The target was a thioesterase domain-containing protein from Pseudomonadota.

Target sequence: MTGEGIIEGETGAQRLMGYVLDVGQGDGRARCHLTVGPGHTNRHGMLHGGIVATLLDNAMGATGSLSRDPGGRHPFLTISLNTQYLGPAREGEALMAVGRITGGGRKIMFIEGELRATADNRLVATATGVFKPLPQPKTEGAA

Starting minibinder sequence: GPRERWRRLLREFADADDDDRFEELFERAWRAYDRLEREAPEEAREEAKLFQQLRDAVAALARQR

This is the structural model for those sequences.
Amino acid sequence: MTGEGIIEGETGAQRLMGYVLDVGQGDGRARCHLTVGPGHTNRHGMLHGGIVATLLDNAMGATGSLSRDPGGRHPFLTISLNTQYLGPAREGEALMAVGRITGGGRKIMFIEGELRATADNRLVATATGVFKPLPQPKTEGAA
Amino acid sequence: GPRERWRRLLREFADADDDDRFEELFERAWRAYDRLEREAPEEAREEAKLFQQLRDAVAALARQR
Repeated sequence: MTGEGIIEGETGAQRLMGYVLDVGQGDGRARCHLTVGPGHTNRHGMLHGGIVATLLDNAMGATGSLSRDPGGRHPFLTISLNTQYLGPAREGEALMAVGRITGGGRKIMFIEGELRATADNRLVATATGVFKPLPQPKTEGAA
Repeated sequence: GPRERWRRLLREFADADDDDRFEELFERAWRAYDRLEREAPEEAREEAKLFQQLRDAVAALARQR
């Protein structure tokens, strides 16, 4: 089983892509990890831009969730995601996206994210986004 | 100051319930950013990402009616 605050294999998208969400660092920021495999690359052998956006979206949305729920399980809806693709990532590279709240209120939250290669801290992509919290289900912790 | 006013009005926009006040509130926040830009352009540059996020939110909400 994964460590405290590690979420993996919960959704179909997570199982299909193999990213791992970490909401347990205690700093109010969520992280989304992926090691680039052959199923993640485009026709040129580089990490597909849609997967870049997925990593950023997950880290950013979970960061918003942490502001409402220490377990990072408050659902958030992505309203807008604007991504800047700054450099490539290749098969074998370990990547981490990290979210940061930049503003907002009760109904709308502004969040940004950075995706970096962990070996050299190289910046691969950034994003800004607009998110809305959804009503939280009452089944927190059920399993 | 104009930066504090911009941030406060942005917060009011982001706090609003789904009601008739969304357009009014984002117009107020927008005008507060315009004032910040005129009076303190360096601070406005530091706030430019938040202003873009406001515009993105407005664009999305206008499509929802």

All structures and effects on binding described here were computed, and none has been tested by experiment.

The first mutant changed the binder's Trp6 to Phe, Ala14 to Leu and Glu37 to Arg. Only Ala14, on helix 1, had made steady contact, resting against target Gly104 and Ile108 and forming backbone hydrogen bonds with Lys107 and Ile108. The predicted effect was to weaken binding greatly, and the starting design remained the incumbent. No reliable bound structure emerged. Leucine may have forced the paired backbones apart, although it was not tested alone.

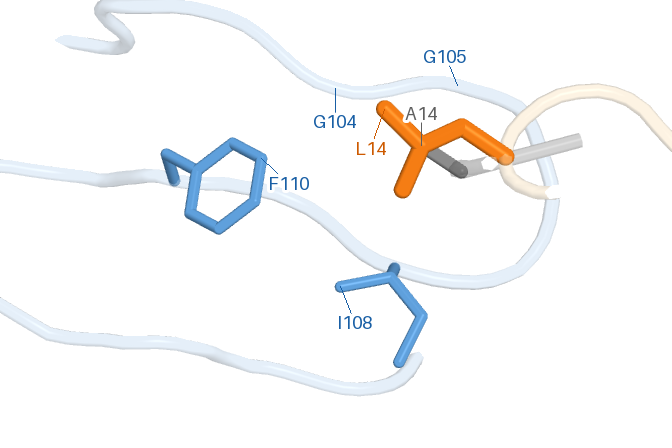
Ala14 to Leu beside target Gly104, Gly105, Ile108 and Phe110, with the old side chain gray, the new one orange and target residues blue. Dashes in these pictures mark polar contacts in a single prediction; the text follows the consensus of the predictions, so the two can differ.

The second mutant changed Gln53 to Ser on helix 3. The glutamine had lain against target Phe110 and Thr128, hydrogen bonding to Thr102 and the backbone of Ile111 and Gly129. The binder with serine was predicted to outbind the incumbent, and replaced it. Ser53 kept only the Phe110 contact. Elsewhere, binder Arg7 gained a hydrogen bond to the backbone of target Thr102, while binder Lys49 lost its salt bridge to target Glu112. A shorter side chain perhaps let the helices settle more comfortably on the target's strands.

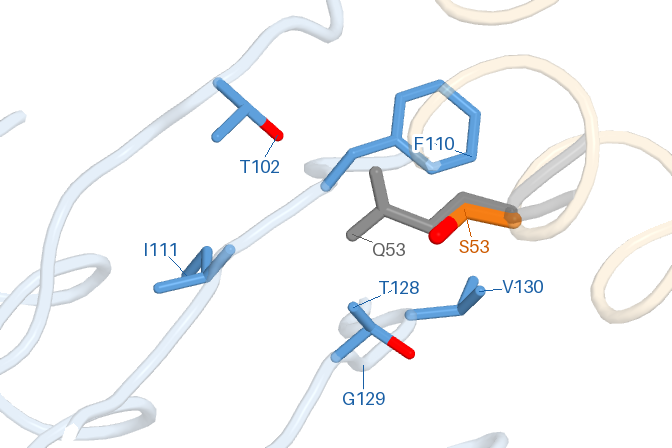
Gln53 to Ser among target Thr102, Phe110, Ile111, Thr128, Gly129 and Val130.

Next came Lys49 to Arg, a turn earlier on helix 3, where the lysine had touched target Thr128. This edit was predicted to weaken binding and was dropped. Arginine formed a salt bridge with target Glu112 but also approached target Arg100, and repulsion between the positive charges may have outweighed the gain.

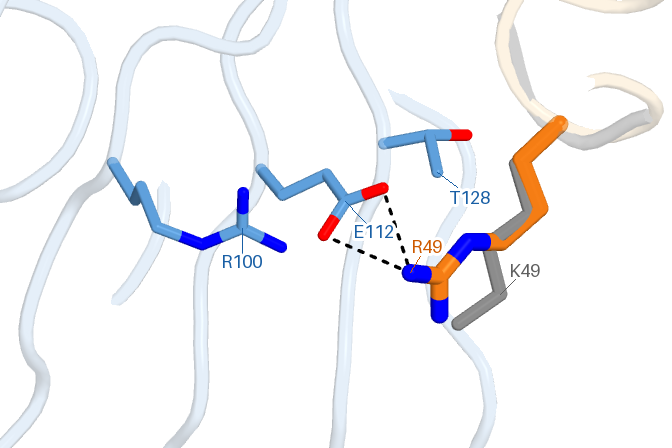
Lys49 to Arg near target Arg100, Glu112 and Thr128.

The fourth mutant combined Phe13 to Ile, Asp15 to Asn and Ala16 to Gly, where helix 1 runs into a loop. Phe13 had leaned on target Ile108, Asp15 had packed against and hydrogen bonded with target Arg106, and Ala16 had grazed target Lys107. As modelled, this variant seemed likely to bind far less tightly than the incumbent. It could not be placed with confidence. Losing the aromatic ring, or the negative charge beside a basic target loop, could have been responsible.

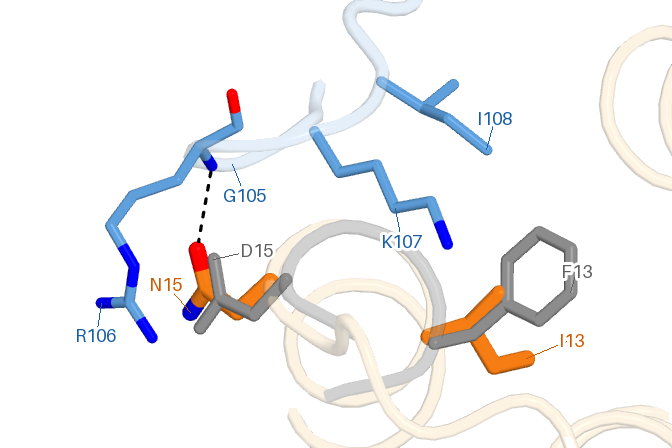
Asp15 to Asn and Phe13 to Ile beside target Gly105, Arg106, Lys107 and Ile108.

Ala14 to Val was then tried alone, replacing the methyl group that sat against target Gly104 and Ile108. Grafting it onto the incumbent greatly loosened the predicted grip, leaving no trustworthy model of the complex. Backbone hydrogen bonds require close approach, and there was probably too little room for a branched side chain.

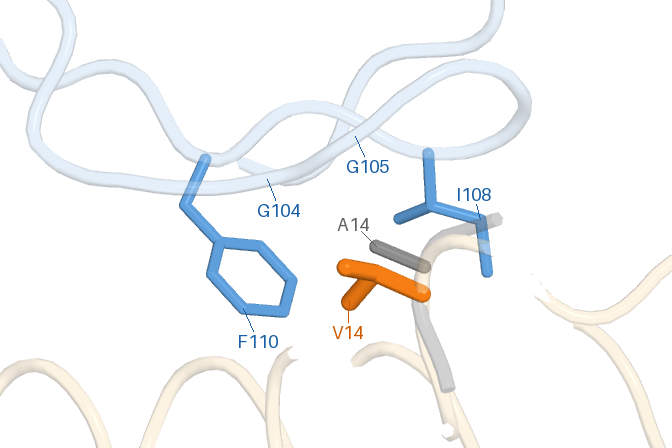
Ala14 to Val beside target Gly104, Gly105, Ile108 and Phe110.

The sixth mutant carried Ala14 to Tyr, Asp17 to Trp and Ala57 to Tyr. Ala14 had nestled against the target loop, Asp17 in the binder's own loop had formed a salt bridge with target Lys107, and Ala57 on helix 3 had touched target Val130. What these edits did to predicted binding was weaken it severely. No dependable placement was found. Large rings plausibly crowded both alanine sites, and tryptophan could not supply the salt bridge.

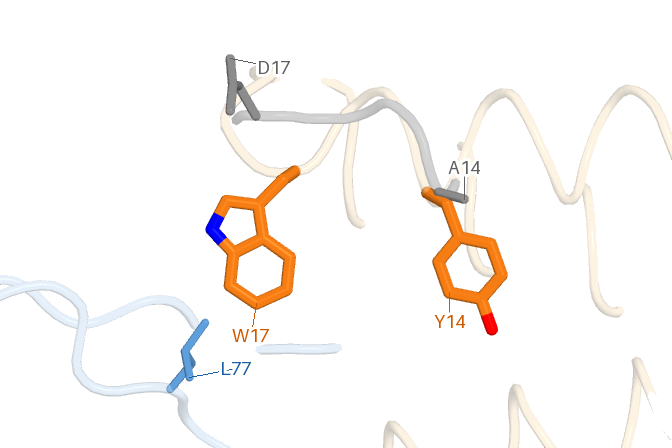
Ala14 to Tyr and Asp17 to Trp, with the old binder laid onto the new pose and target Leu77 drawn.

The seventh joined Ala14 to Asp, Leu50 to Val and Ser53 to Phe. Ala14 had met target Gly104 and Ile108, while on helix 3 Leu50 had covered target Thr102 and shared Phe110 with Ser53. This binder was predicted to underperform the incumbent by a wide margin, and its position on the target was uncertain. A buried charge at 14, reduced reach at 50 and excess bulk at 53 were all possible causes.

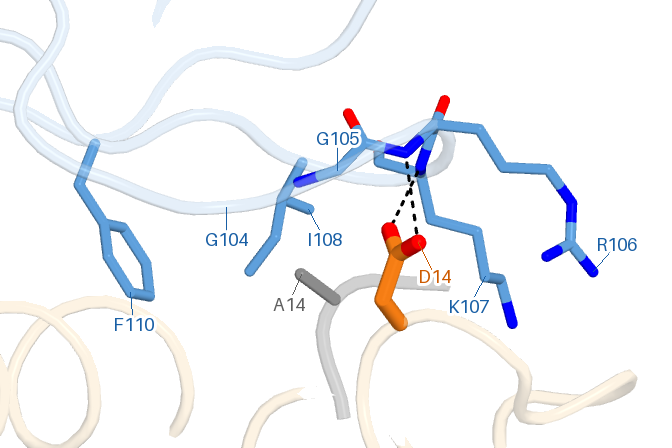
Ala14 to Asp beside target Gly104 through Ile108 and Phe110.

Asp15 to Pro, Leu54 to Phe and Asp56 to Lys followed. Asp15 had engaged target Arg106, and on helix 3 Leu54 had brushed target Phe110 while Asp56 hydrogen bonded to target Asn82. In the computations, the combination weakened binding sharply and gave no credible complex. Proline lacks an amide hydrogen and restricts the backbone, so it may have distorted the end of helix 1, though its share was not isolated.

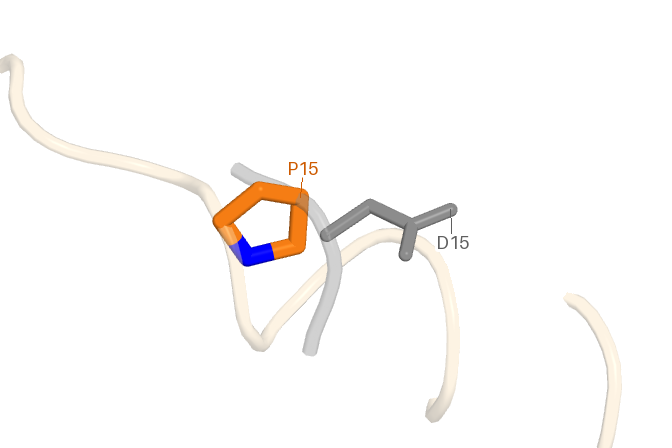
Asp15 to Pro, with the old binder laid onto the new pose and no target residue near enough to draw.

The ninth mutant comprised Arg11 to Pro, Leu50 to Ala and Leu61 to Ile. Arg11 had only skimmed target Gly104, whereas Leu50 had rested on target Thr102 and Phe110, and Leu61, late in helix 3, on target Ile79 and Ile108. The variant was expected to bind much less tightly than the incumbent. Its contacts could not be assigned, but proline could have disrupted helix 1, and the other edits may have eroded hydrophobic packing.

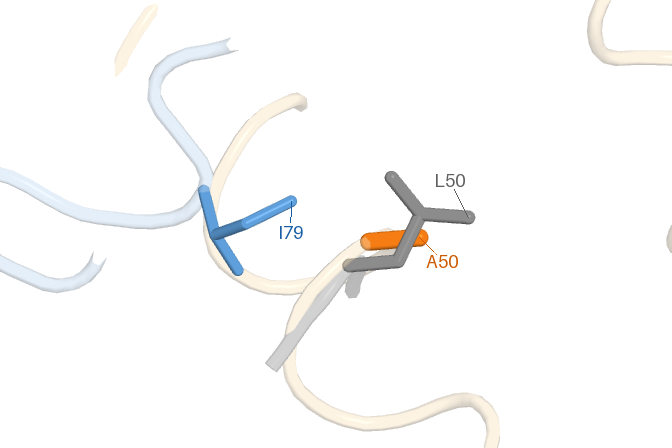
Leu50 to Ala, with the old binder laid onto the new pose and target Ile79 drawn.

Lys49 to Ala shortened the side chain lying on target Thr128. Introducing it into the incumbent loosened the modelled hold on the target. Alanine scarcely reached Thr128, suggesting that lysine's long hydrocarbon stem had provided useful packing even without a salt bridge.

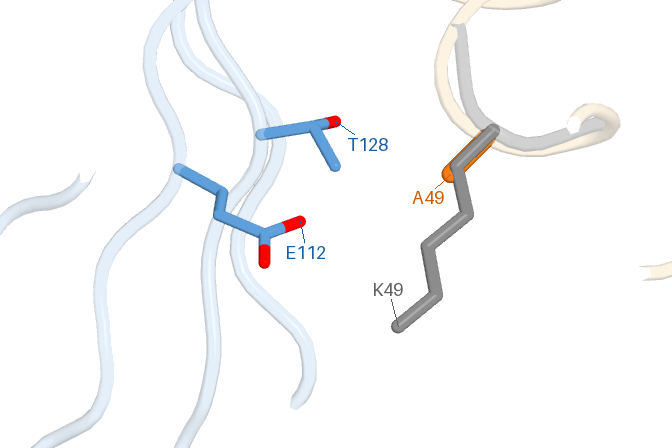
Lys49 to Ala near target Glu112 and Thr128.

The eleventh mutant brought together Leu10 to Met, Asp56 to Asn and Ala57 to Ile. Leu10, on helix 1, had pressed on target Phe110, Asp56 had hydrogen bonded to target Asn82, and Ala57 had met target Val130. The predicted effect was much weaker binding, with no convincing bound arrangement. The first two edits roughly preserved size, making crowding by isoleucine a reasonable suspicion.

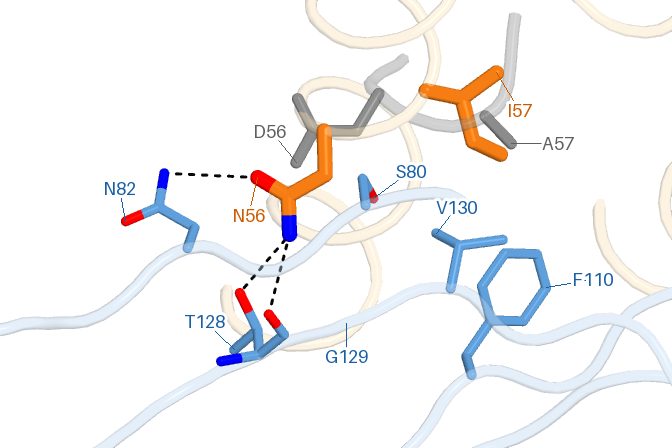
Asp56 to Asn and Ala57 to Ile near target Ser80, Asn82, Phe110 and Thr128 through Val130.

The twelfth changed only Ser53 to Trp, where the serine had sat against target Phe110. The binder with tryptophan fell far short of the incumbent in predicted affinity. Its bound structure was left in doubt, and the large ring system probably could not fit between helix 3 and the target's strands.

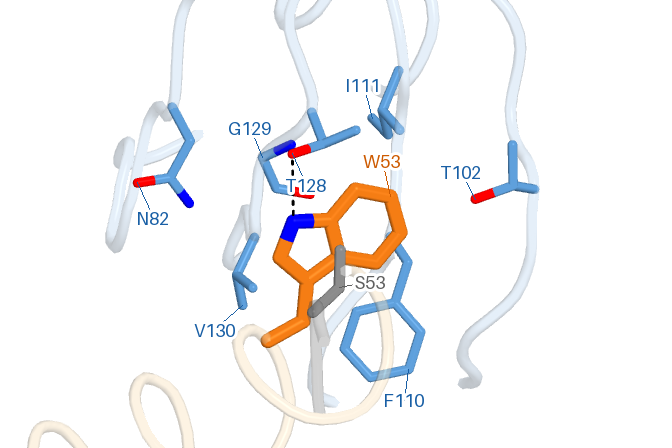
Ser53 to Trp among target Asn82, Thr102, Phe110, Ile111 and Thr128 through Val130.

Ala57 to Ile was next made singly, at the contact with target Val130. It was predicted to weaken binding greatly, and the binder could not be reliably positioned. The edit alone was thus enough to produce a large loss, probably because helix 3 lay too near the target to admit a bulky, branched residue.

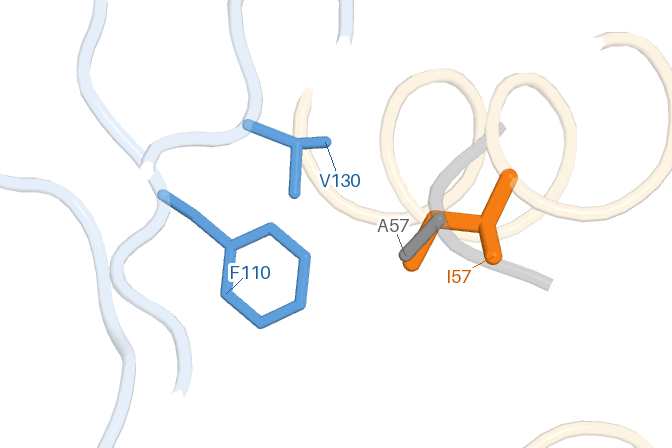
Ala57 to Ile near target Phe110 and Val130.

The fourteenth mutant combined Ala16 to Gly, Lys49 to Arg and Val58 to Phe. Ala16 had grazed target Lys107, Lys49 had lain on target Thr128, and Val58, on helix 3, had made no steady contact. As modelled, this variant seemed likely to bind more tightly, and it became the incumbent with all three edits. Arg49 packed against target Thr128 and Glu112 and formed a salt bridge with the latter, this time without closely approaching target Arg100. Gly16 still only brushed Lys107, Phe58 found no lasting partner on the target, and binder Asp17 lost its salt bridge to Lys107. Since arginine alone had been unfavorable, one or both companion edits may have shifted the binder to accommodate it, though their contacts did not show how.

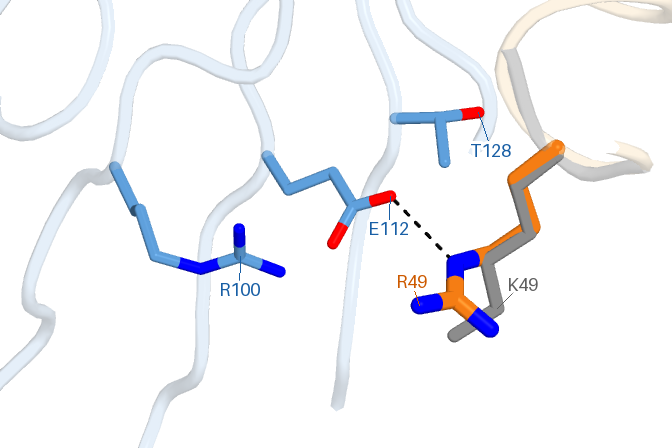
Lys49 to Arg beside target Arg100, Glu112 and Thr128.

Ala14 to Gly, Asp15 to Arg and Ala60 to Leu came next. Ala14 had fitted against target Gly104 and Ile108, Asp15 had hydrogen bonded with target Arg106, and Ala60, on helix 3, had just reached target Ile79. Adding these edits to the incumbent greatly loosened its predicted grip, and no clear placement remained. Glycine could have cost packing and helix stability, while the new arginine may have been repelled by the basic target loop.

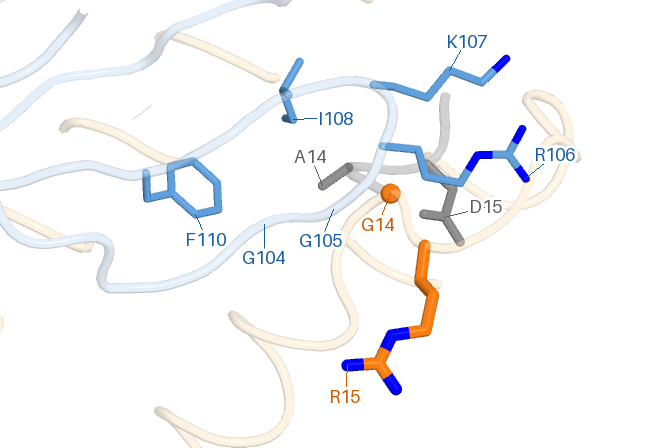
Ala14 to Gly and Asp15 to Arg beside target Gly104 through Ile108 and Phe110.

The sixteenth mutant changed Leu50 to Phe, over target Thr102 and Phe110. What this edit did to computed binding was weaken it sharply. There was no dependable complex to inspect, but a rigid ring was probably too large, or too flat, for the space that leucine had filled.

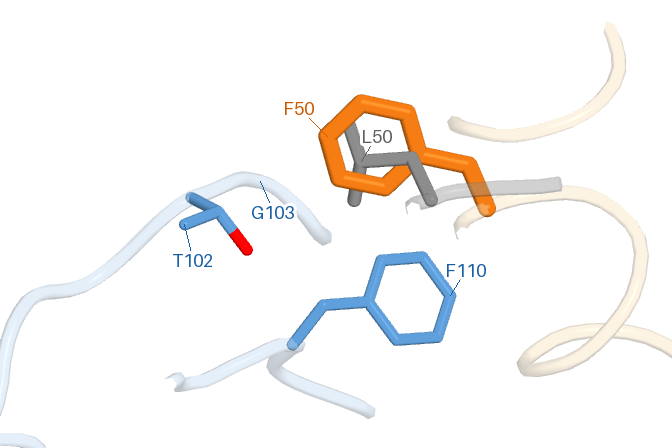
Leu50 to Phe near target Thr102, Gly103 and Phe110.

Ala14 to Ser added a hydroxyl to the side chain facing target Gly104 and Ile108. The binder with serine roughly matched the incumbent in predicted binding, and the edit was not kept. Ser14 preserved both contacts and the backbone hydrogen bonds to target Lys107 and Ile108, although binder Arg49 no longer packed against target Glu112. Serine was apparently small enough to let the backbones stay paired.

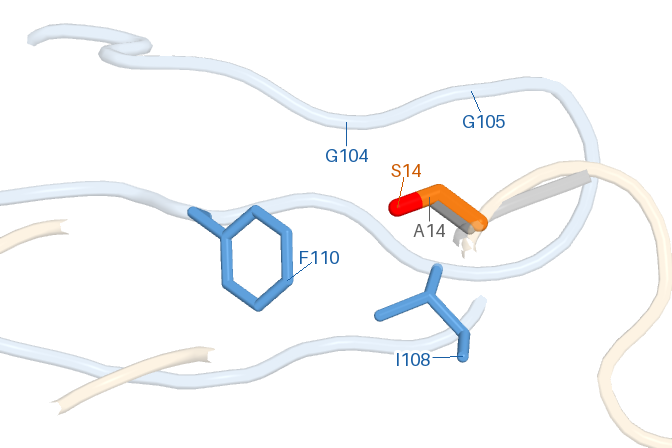
Ala14 to Ser beside target Gly104, Gly105, Ile108 and Phe110.

The best design overall was therefore the fourteenth mutant, which carried Ala16 to Gly, Lys49 to Arg, Gln53 to Ser and Val58 to Phe. It was predicted to bind far better than the starting design, and its interface was modelled with confidence.

Final minibinder sequence: GPRERWRRLLREFADGDDDDRFEELFERAWRAYDRLEREAPEEAREEARLFQSLRDAFAALARQR

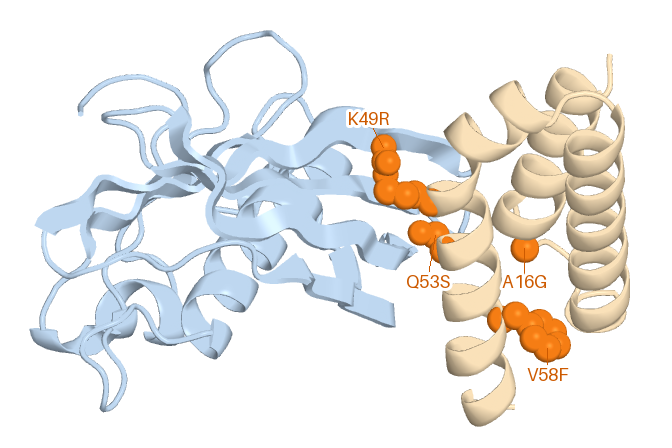
The whole final complex, with the target pale blue, the binder pale orange and the side chains that differ from the start as orange spheres.

The predictions favored a binder that laid helices 1 and 3 close against the target's strands and the adjoining basic loop. Hydrophobic side chains carried much of the interface: binder Leu10 and Leu50 on target Phe110, Phe13 on target Ile108, and Leu61 on target Ile79 and Ile108. Of these, only Leu50 was edited alone, and leucine was strongly preferred to phenylalanine. The closest approaches called for small residues, namely alanine or serine at 14, where the backbones paired, serine at 53 and alanine at 57. Around this core, binder Arg7 hydrogen bonded to the backbone of target Thr102, and Asp15 engaged target Arg106. Position 49 favored a long side chain reaching target Thr128, and arginine paired with target Glu112 was preferred only in the company of Gly16 and Phe58. The clearest thing to avoid was added bulk at 14, 50, 53 or 57. Proline in helix 1 and replacement of Asp15 or Asp56 also accompanied large predicted losses, although always alongside other edits.